# Variants of an antibody Fv against ribosomal protein bS16

The target is small ribosomal subunit protein bS16 from the Terrabacteria group.

Target sequence: MTVRIRLKRRGRKKTPYYDLVVADQRCARDGATISILGTYNPLTSPSEFNFDEEEVKAWLEKGAQPSDPVQRLLADRGMVPKQNKVPRQPGVTKKQKKEQENKD

Starting Fv, numbered sequentially along each chain: VH: EVQLVQSGAEVKKPGSSVKVSCKASGGIFSDYAFSWVRQAPGQGLEWMGGIQEALGSTNYAQKFQGRVTITADESTSTAYMELSSLRSEDTAVYYCARRPVFSSPRRKQIISWGQGTLVTVSS VL: NFMLTQPHSVSESPGKTVTISCTRSSGSIVSNSLYWYQQRPGSAPTTVIYRGDKRPSGVPDRFSGSIDSSSNSASLTISGLKTEDEADYYCQSFDSLLNVRVFGGGTKLTVL

The two are predicted to dock like this:
């Protein structure tokens, strides 16, 4: 089973506030939340990103895939490798790419 | 208002094992992660390992890998730490600590500590 | 593995301000992983700062925490020192490579 770690909008219009959630990749985005791992408020200075480090790491080790915004936020906190903007390479499987990133 | 009550002091011989319990009151057990920390006489705090039962996640400091086993029993709200092959240098006060995971609806992110359990290893 | 280095001891007079440092040897120090604990003689530790700069309920606002990315360090600052603040203080951080937590060596605060 593959799960994703993503931001789920919780604030009102024009007041973006997010939950950091883990969700099943096979389900509809809004209906598939397995757990809430933290919060992200981009409006504070500096931005506020609160999460349970042990819980996030446990999900990552189980193969949970962060969305691109979550990957960036977690990389700033040393939890995952920094993102590259290199186009997807032909012939590399998702597992092989994941293993290569974990080695970095 | 959250209490962690640990089992009583123990005296052990070298080569034996000890199992320390940590009973939590208050809250839903799976909303927390538990850690075990020890402190030898006159020394600082040393993290041994931790467990988050809901995720099946258990982690140990490298120093204790192979000798420590951390488990939990949700039905009794109790975390356990077992240390095997005891040596005299394992004489220490052993603490449990509990922190709420962030998925908890409450925003008070307080790490609560047990009272400590003295384990003395002597011949 | 990384280490967290704290001064062995610090001292200051009542009413003054003290700062206890906690420097991470490798990898970036971040607020999400940073905790401060107070341990009075003969007692279990208590948490005075969580996630870098946040105070648990019941901790006086004269306790504050901060992160300095340029020196890769955290600081615990105690203003308006009281004799009851005399204790050992430990920082703690998470090692995301090994999925473990690491304590600093501890700092003995003496209030003269």
């Amino acid at each position: 089973m593959t799960v994703r770690i993503r931001l789920k909008r919780r604030g009102r219009k024009k007041t973006p506030y997010y939950d950091l959630v883990v969700a099943d990749q096979r389900c509809a985005r809004d209906g598939a939340t397995i757990s809430i791992l933290g919060t992200y408020n981009p409006l504070t200075s500096p931005s506020e990103f609160n999460f349970d480090e042990e819980e996030v790491k446990a999900w990552l080790e189980k193969g949970a895939q962060p969305s691109d915004p979550v990957q960036r936020l977690l990389a700033d906190r040393g939890m995952v490798p920094k993102q590259n903007k290199v186009p997807r390479q032909p012939g590399v499987t998702k597992k092989q790419k994941k293993e290569q990133e974990n080695k970095d | 208002e959250v209490q962690l009550v640990q089992s009583g002091a123990e005296v052990k011989k070298p080569g034996s094992s000890v199992k320390v319990s940590c009973k939590a009151s208050g809250g839903i057990f799976s909303d927390y992660a538990f850690s075990w920390v020890r402190q030898a006489p006159g020394q600082g705090l040393e993290w041994m390992g931790g467990i988050q039962e809901a995720l099946g996640s258990t982690n140990y400091a490298q120093k204790f890998q192979g000798r420590v086993t951390i488990t939990a029993d949700e039905s009794t709200s109790t975390a356990y730490m077992e240390l095997s092959s005891l040596r005299s240098e394992d004489t220490a006060v052993y603490y449990c600590a509990r922190r709420p995971v962030f998925s908890s609806p409450r925003r008070k992110q307080i790490i609560s500590w047990g009272q400590g359990t003295l384990v003395t290893v002597s011949s | 593995n990384f280490m967290l280095t704290q001064p062995h001891s610090v001292s200051e007079s009542p009413g003054k301000t003290v700062t206890i440092s906690c420097t991470r040897s490798s990898g970036s120090i971040v607020s999400n992983s940073l905790y401060w604990y107070q341990q009075r003689p003969g007692s279990a530790p208590t948490t005075v700062i969580y996630r870098g700069d946040k105070r648990p309920s019941g901790v006086p606002d004269r306790f504050s925490g901060s992160i300095d990315s340029s020196s890769n360090s955290a600081s615990l600052t105690i203003s308006g020192l009281k004799t009851e603040d005399e204790a050992d203080y430990y920082c703690q951080s998470f090692d995301s490579l090994l999925n473990v937590r690491v304590f600093g060596g501890g700092t003995k605060l003496t209030v003269l």

All structures and binding outcomes described here are computed predictions, not measurements.

Trial 1. VH R to H at position 99 is combined with VL N to F at position 32. The arginine forms salt bridges with target D52 and E54; the asparagine hydrogen-bonds to target R77 and the F49 backbone. As modeled, the pair appears to impair binding, and the starting design stays. No reliable pose emerges, but losing either set of polar contacts could be responsible.

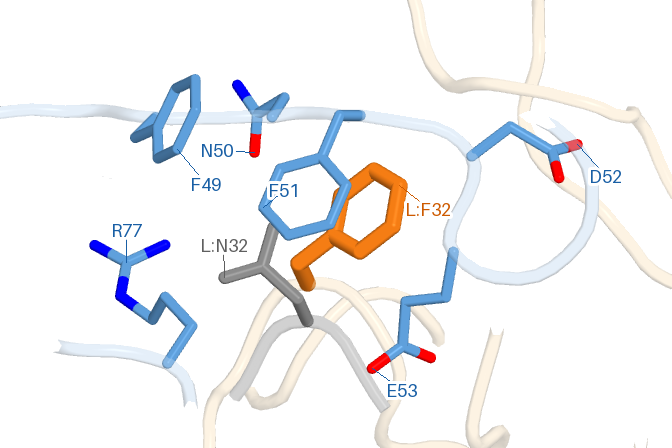
VL N32F overlaid on the earlier pose near target F49, F51, E53 and R77, with the old side chain gray, the new orange and target residues blue. Dashes in these pictures mark polar contacts in a single prediction; some don't hold up in repeat predictions, and the text doesn't count them.

Trial 2. VL K to H at position 54 replaces a CDR-L2 lysine that grazes target E48 and N50. With this mutation, the Fv is predicted to bind much as before, and the lysine stays. The histidine cannot be placed with confidence, though the position is probably peripheral.

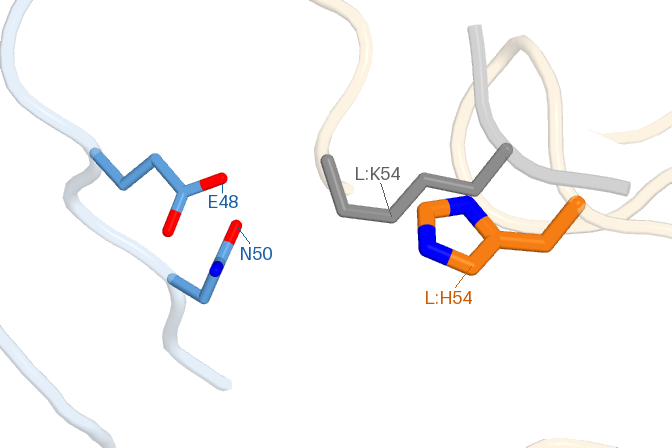
VL K54H beside target E48 and N50.

Trial 3. VH Q to I at position 52 accompanies VL S to P at position 96. The glutamine brushes target E55; the serine hydrogen-bonds with target K57 and G78 and contacts M79. The pair seems to help predicted binding and is carried forward. Isoleucine rests against target E54, while proline keeps the backbone bond to K57 and lies against G78 and M79. Better packing at either site may explain the gain.

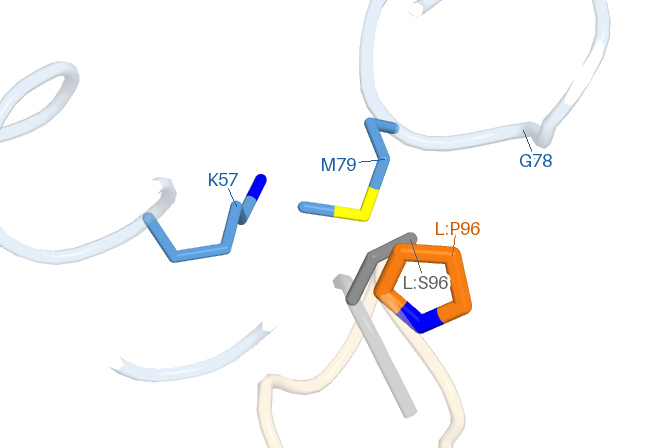
VL S96P with target K57, G78 and M79.

Trial 4. VL S to P at position 33 is paired with VL R to S at position 101. The serine backbone hydrogen-bonds to target E53, and the arginine forms a salt bridge with E54. Predicted affinity is far lower than for the best design so far, and both are dropped. The pose is uncertain, but proline lacks an amide hydrogen and serine lacks charge, so both interactions may be lost.

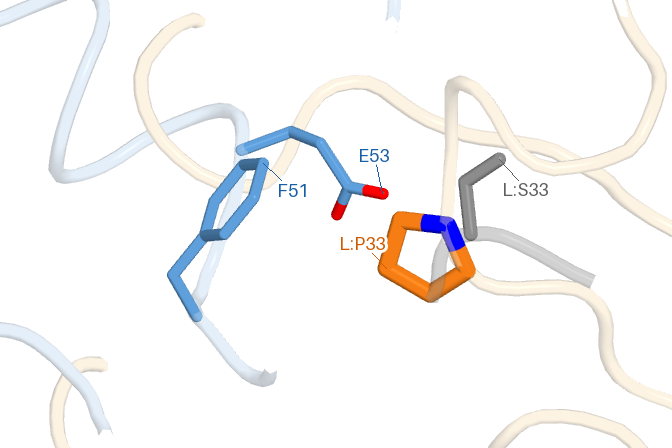
VL S33P overlaid on the earlier pose near target F51 and E53.

Trial 5. VH F to Y at position 102 comes with VH S to G at position 103. The phenylalanine covers target strand residues I36 to T39, and the serine hydrogen-bonds to E55. The Fv is expected to grip about as tightly as the best design so far, which stands. Tyrosine still covers target L37 and G38, while glycine only skims I36, suggesting that the serine side chain is dispensable here.

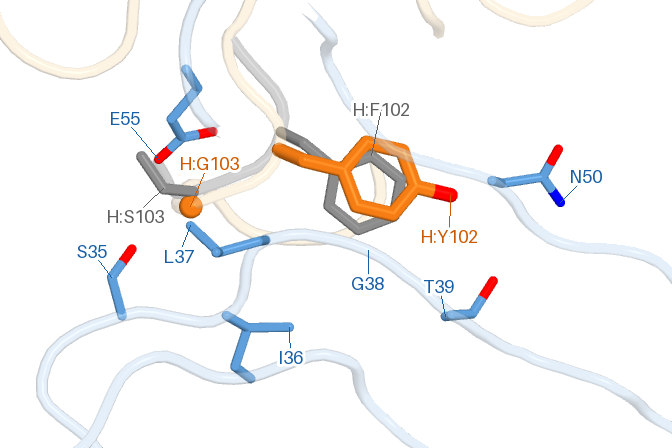
VH F102Y and S103G near target S35 to T39, N50 and E55.

Trial 6. VH S to P at position 103 joins VL P to A at position 96. The serine bonds to target E55 through backbone and side chain; the proline contacts K57, G78 and M79. In the model, this combination appears to impair binding severely, and it is discarded. No dependable pose results. The new proline may distort CDR-H3, or alanine may loosen CDR-L3 packing.

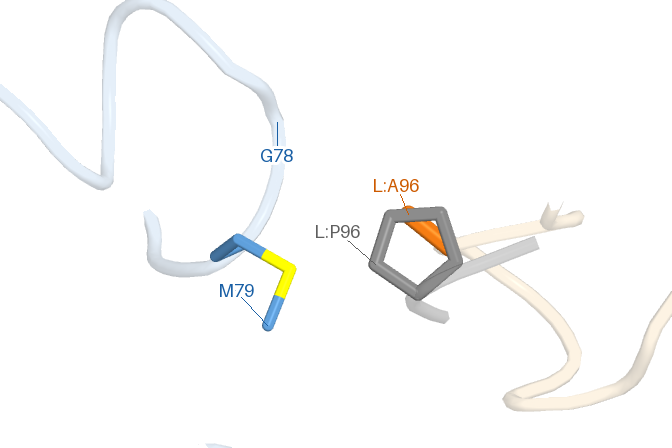
VL P96A overlaid on the earlier pose near target G78 and M79.

Trial 7. VH V to R at position 101 replaces a CDR-H3 valine lying against target E55. With arginine in place, the Fv is predicted to bind more tightly, and the mutation is kept. Arginine forms a salt bridge with E55, and the VH F102 backbone switches its hydrogen bond from target E55 to D52. A positive charge likely suits this acidic patch.

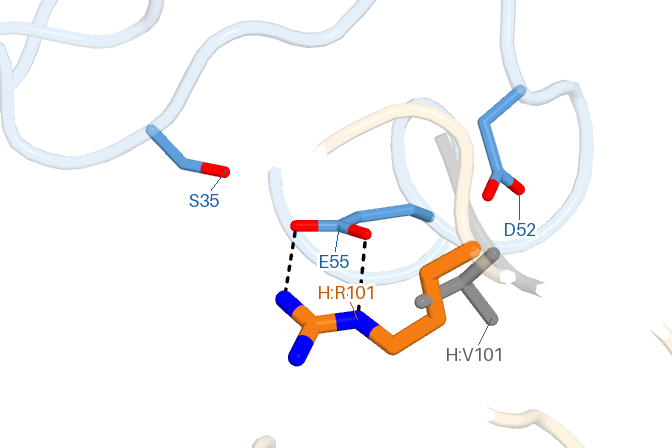
VH V101R with target S35, D52 and E55.

Trial 8. VL R to Y at position 101 replaces the CDR-L3 arginine paired with target E54. This seems to hurt predicted binding and is not retained. The Fv docks differently, and tyrosine finds no lasting contact, suggesting that the salt bridge helps orient the binder.

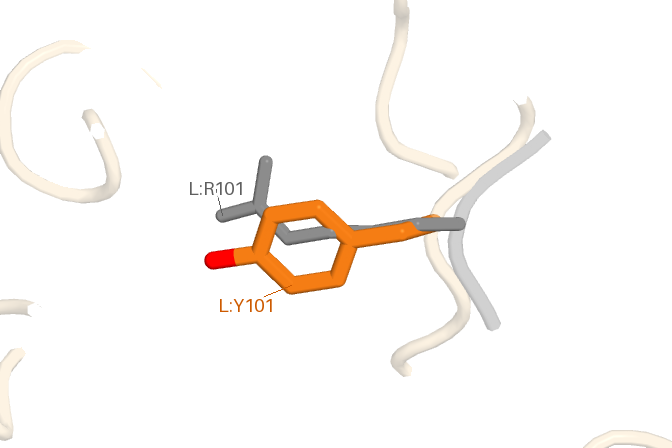
VL R101Y, with the old binder overlaid on the new pose and no target residue close enough to draw.

Trial 9. VH R to Y at position 99 exchanges the CDR-H3 arginine that bridges target D52 and E54. Against the best design so far, computed affinity is far lower, so arginine stays. There is no trustworthy pose, but a neutral ring presumably cannot replace a cation shared between carboxylates.

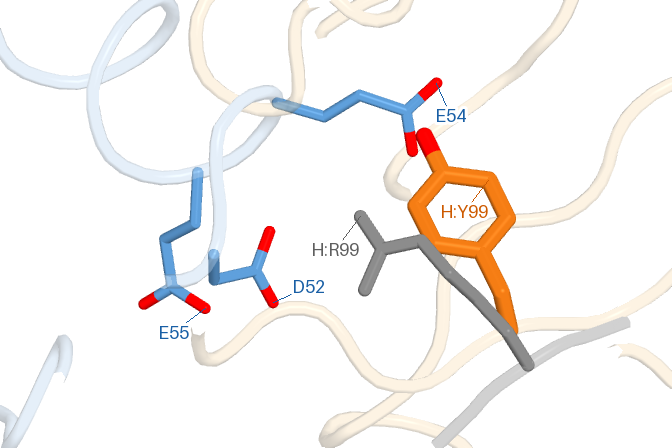
VH R99Y overlaid on the earlier pose near target D52, E54 and E55.

Trial 10. VH R to G at position 101 changes the residue paired with target E55. The Fv is expected to hold the target more loosely than the best design so far, and the mutation is dropped. Glycine scarcely reaches target D52 and E55, and VH F102 loses its backbone bond to D52. Arginine probably both supplies charge and helps position the loop.

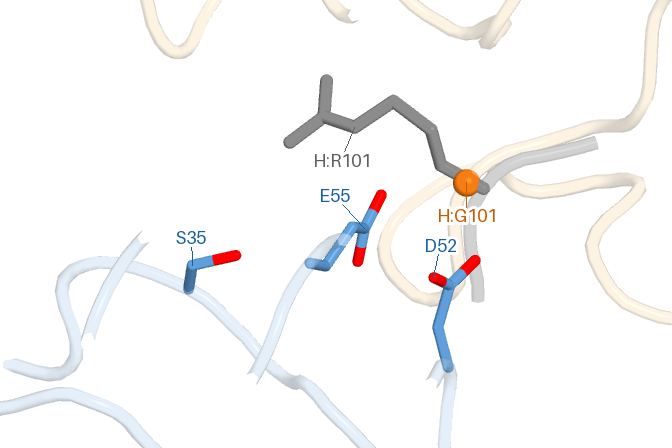
VH R101G with target S35, D52 and E55.

Trial 11. VH A to I at position 33 alters a CDR-H1 residue with no persistent target contact. As modeled, it appears to enhance binding and is carried forward. Isoleucine only brushes target D52 and E54, while VH F102 loses contact with I36 and T39. These contacts do not explain the gain.

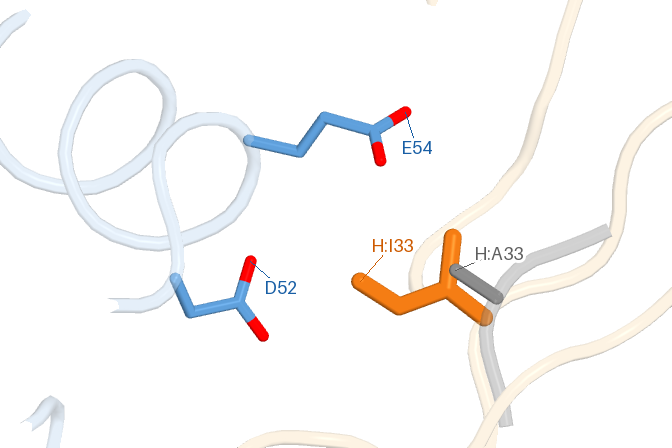
VH A33I beside target D52 and E54.

Trial 12. VL V to T at position 100 changes a CDR-L3 residue without stable target contact. The resulting Fv is predicted to bind about as before, and valine stays. Threonine likewise makes no lasting contact, which probably explains the tolerance, although VH F102 regains target I36.

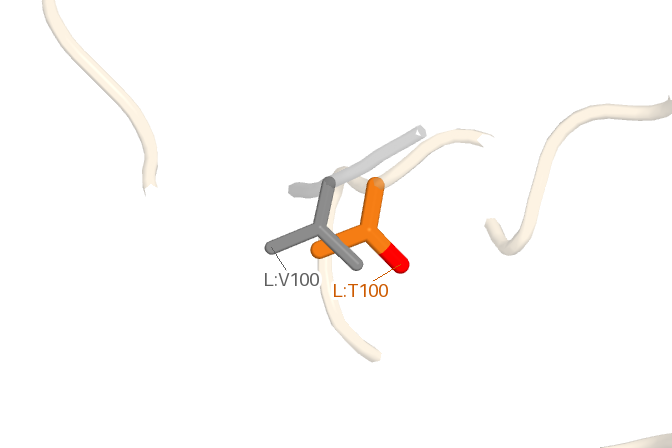
VL V100T, with no target residue close enough to draw.

Trial 13. VH I to Y at position 33, VH F to Y at position 34 and VL F to Y at position 94 are made together. VH I33 grazes target D52 and E54, VH F34 has no stable contact, and VL F94 meets target E53, E54 and K57. The set seems to help predicted binding and is kept. VH Y33 now rests on target E54, VH Y34 remains unengaged, and VL Y94 trades target K57 for M79. Fuller packing around E54 may contribute, but no mutation can be credited alone.

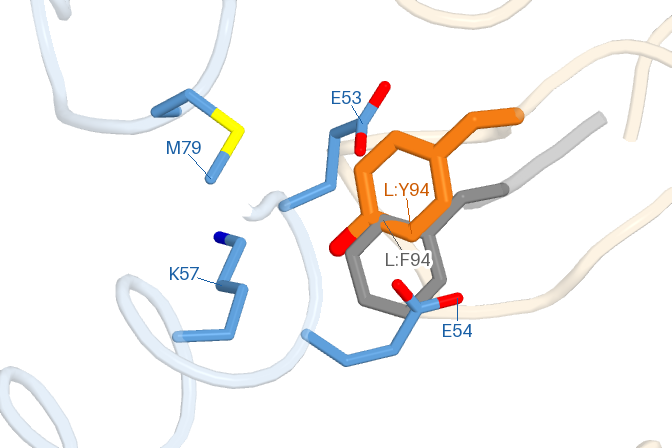
VL F94Y with target E53, E54, K57 and M79.

Trial 14. VL R to Y at position 101 is repeated, with the arginine now bridging both target E53 and E54. Predicted affinity is far below that of the best design so far, and arginine is retained. No pose is well defined, but lost charge pairing would fit every replacement tried here.

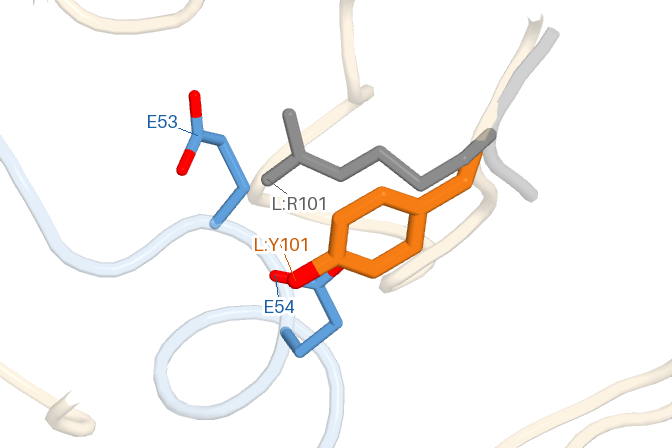
VL R101Y overlaid on the earlier pose near target E53 and E54.

Trial 15. VH R to H at position 101 accompanies VH F to M at position 102. The arginine pairs with target E55; the phenylalanine contacts L37, G38, F51 and D52. The expected grip is looser than that of the best design so far, and neither is kept. Histidine offers target E55 only a hydrogen bond, methionine preserves much of the packing, and VH P105 loses target I36 and T39. Either lost charge or altered loop packing could be responsible.

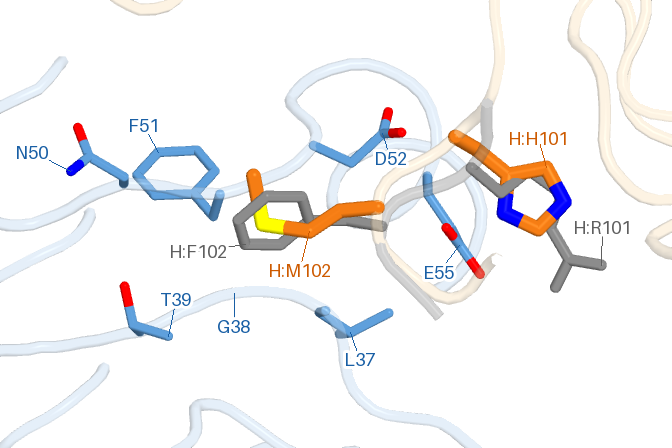
VH R101H and F102M near target L37, G38, F51, D52 and E55.

The best design overall comes from trial 13 and is predicted to bind far better than the start. It carries VH Y33, Y34, I52 and R101, with VL Y94 and P96.

Final sequence: VH: EVQLVQSGAEVKKPGSSVKVSCKASGGIFSDYYYSWVRQAPGQGLEWMGGIIEALGSTNYAQKFQGRVTITADESTSTAYMELSSLRSEDTAVYYCARRPRFSSPRRKQIISWGQGTLVTVSS VL: NFMLTQPHSVSESPGKTVTISCTRSSGSIVSNSLYWYQQRPGSAPTTVIYRGDKRPSGVPDRFSGSIDSSSNSASLTISGLKTEDEADYYCQSYDPLLNVRVFGGGTKLTVL

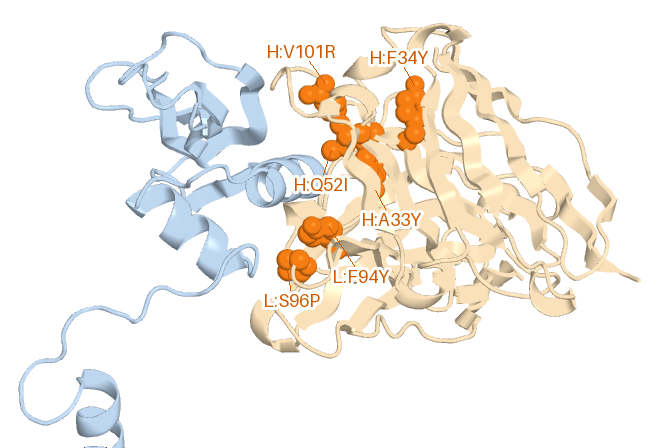
The final complex, with the target pale blue, the binder pale orange and side chains that differ from the start as orange spheres.

The predictions chiefly favor positive charge facing the target's acidic stretch: arginine at VH 99 for D52 and E54, at VH 101 for E55, and at VL 101 for E53 and E54. Around these, they favor aromatic or aliphatic packing, with VH Y33, I52 and L55 and VL Y94 against the helix beginning at target E53, and VL P96 against target G78 and M79. A ring at VH 102 covers target L37 and G38, while VL N32 supplies hydrogen bonds. VL 54 and VL 100 tolerate the mutations tried.

The predictions disfavor replacing any of the three arginines. They also caution against proline at VL 33 or VH 103, phenylalanine at VL 32, alanine at VL 96 and methionine at VH 102, though each is tested only alongside another mutation.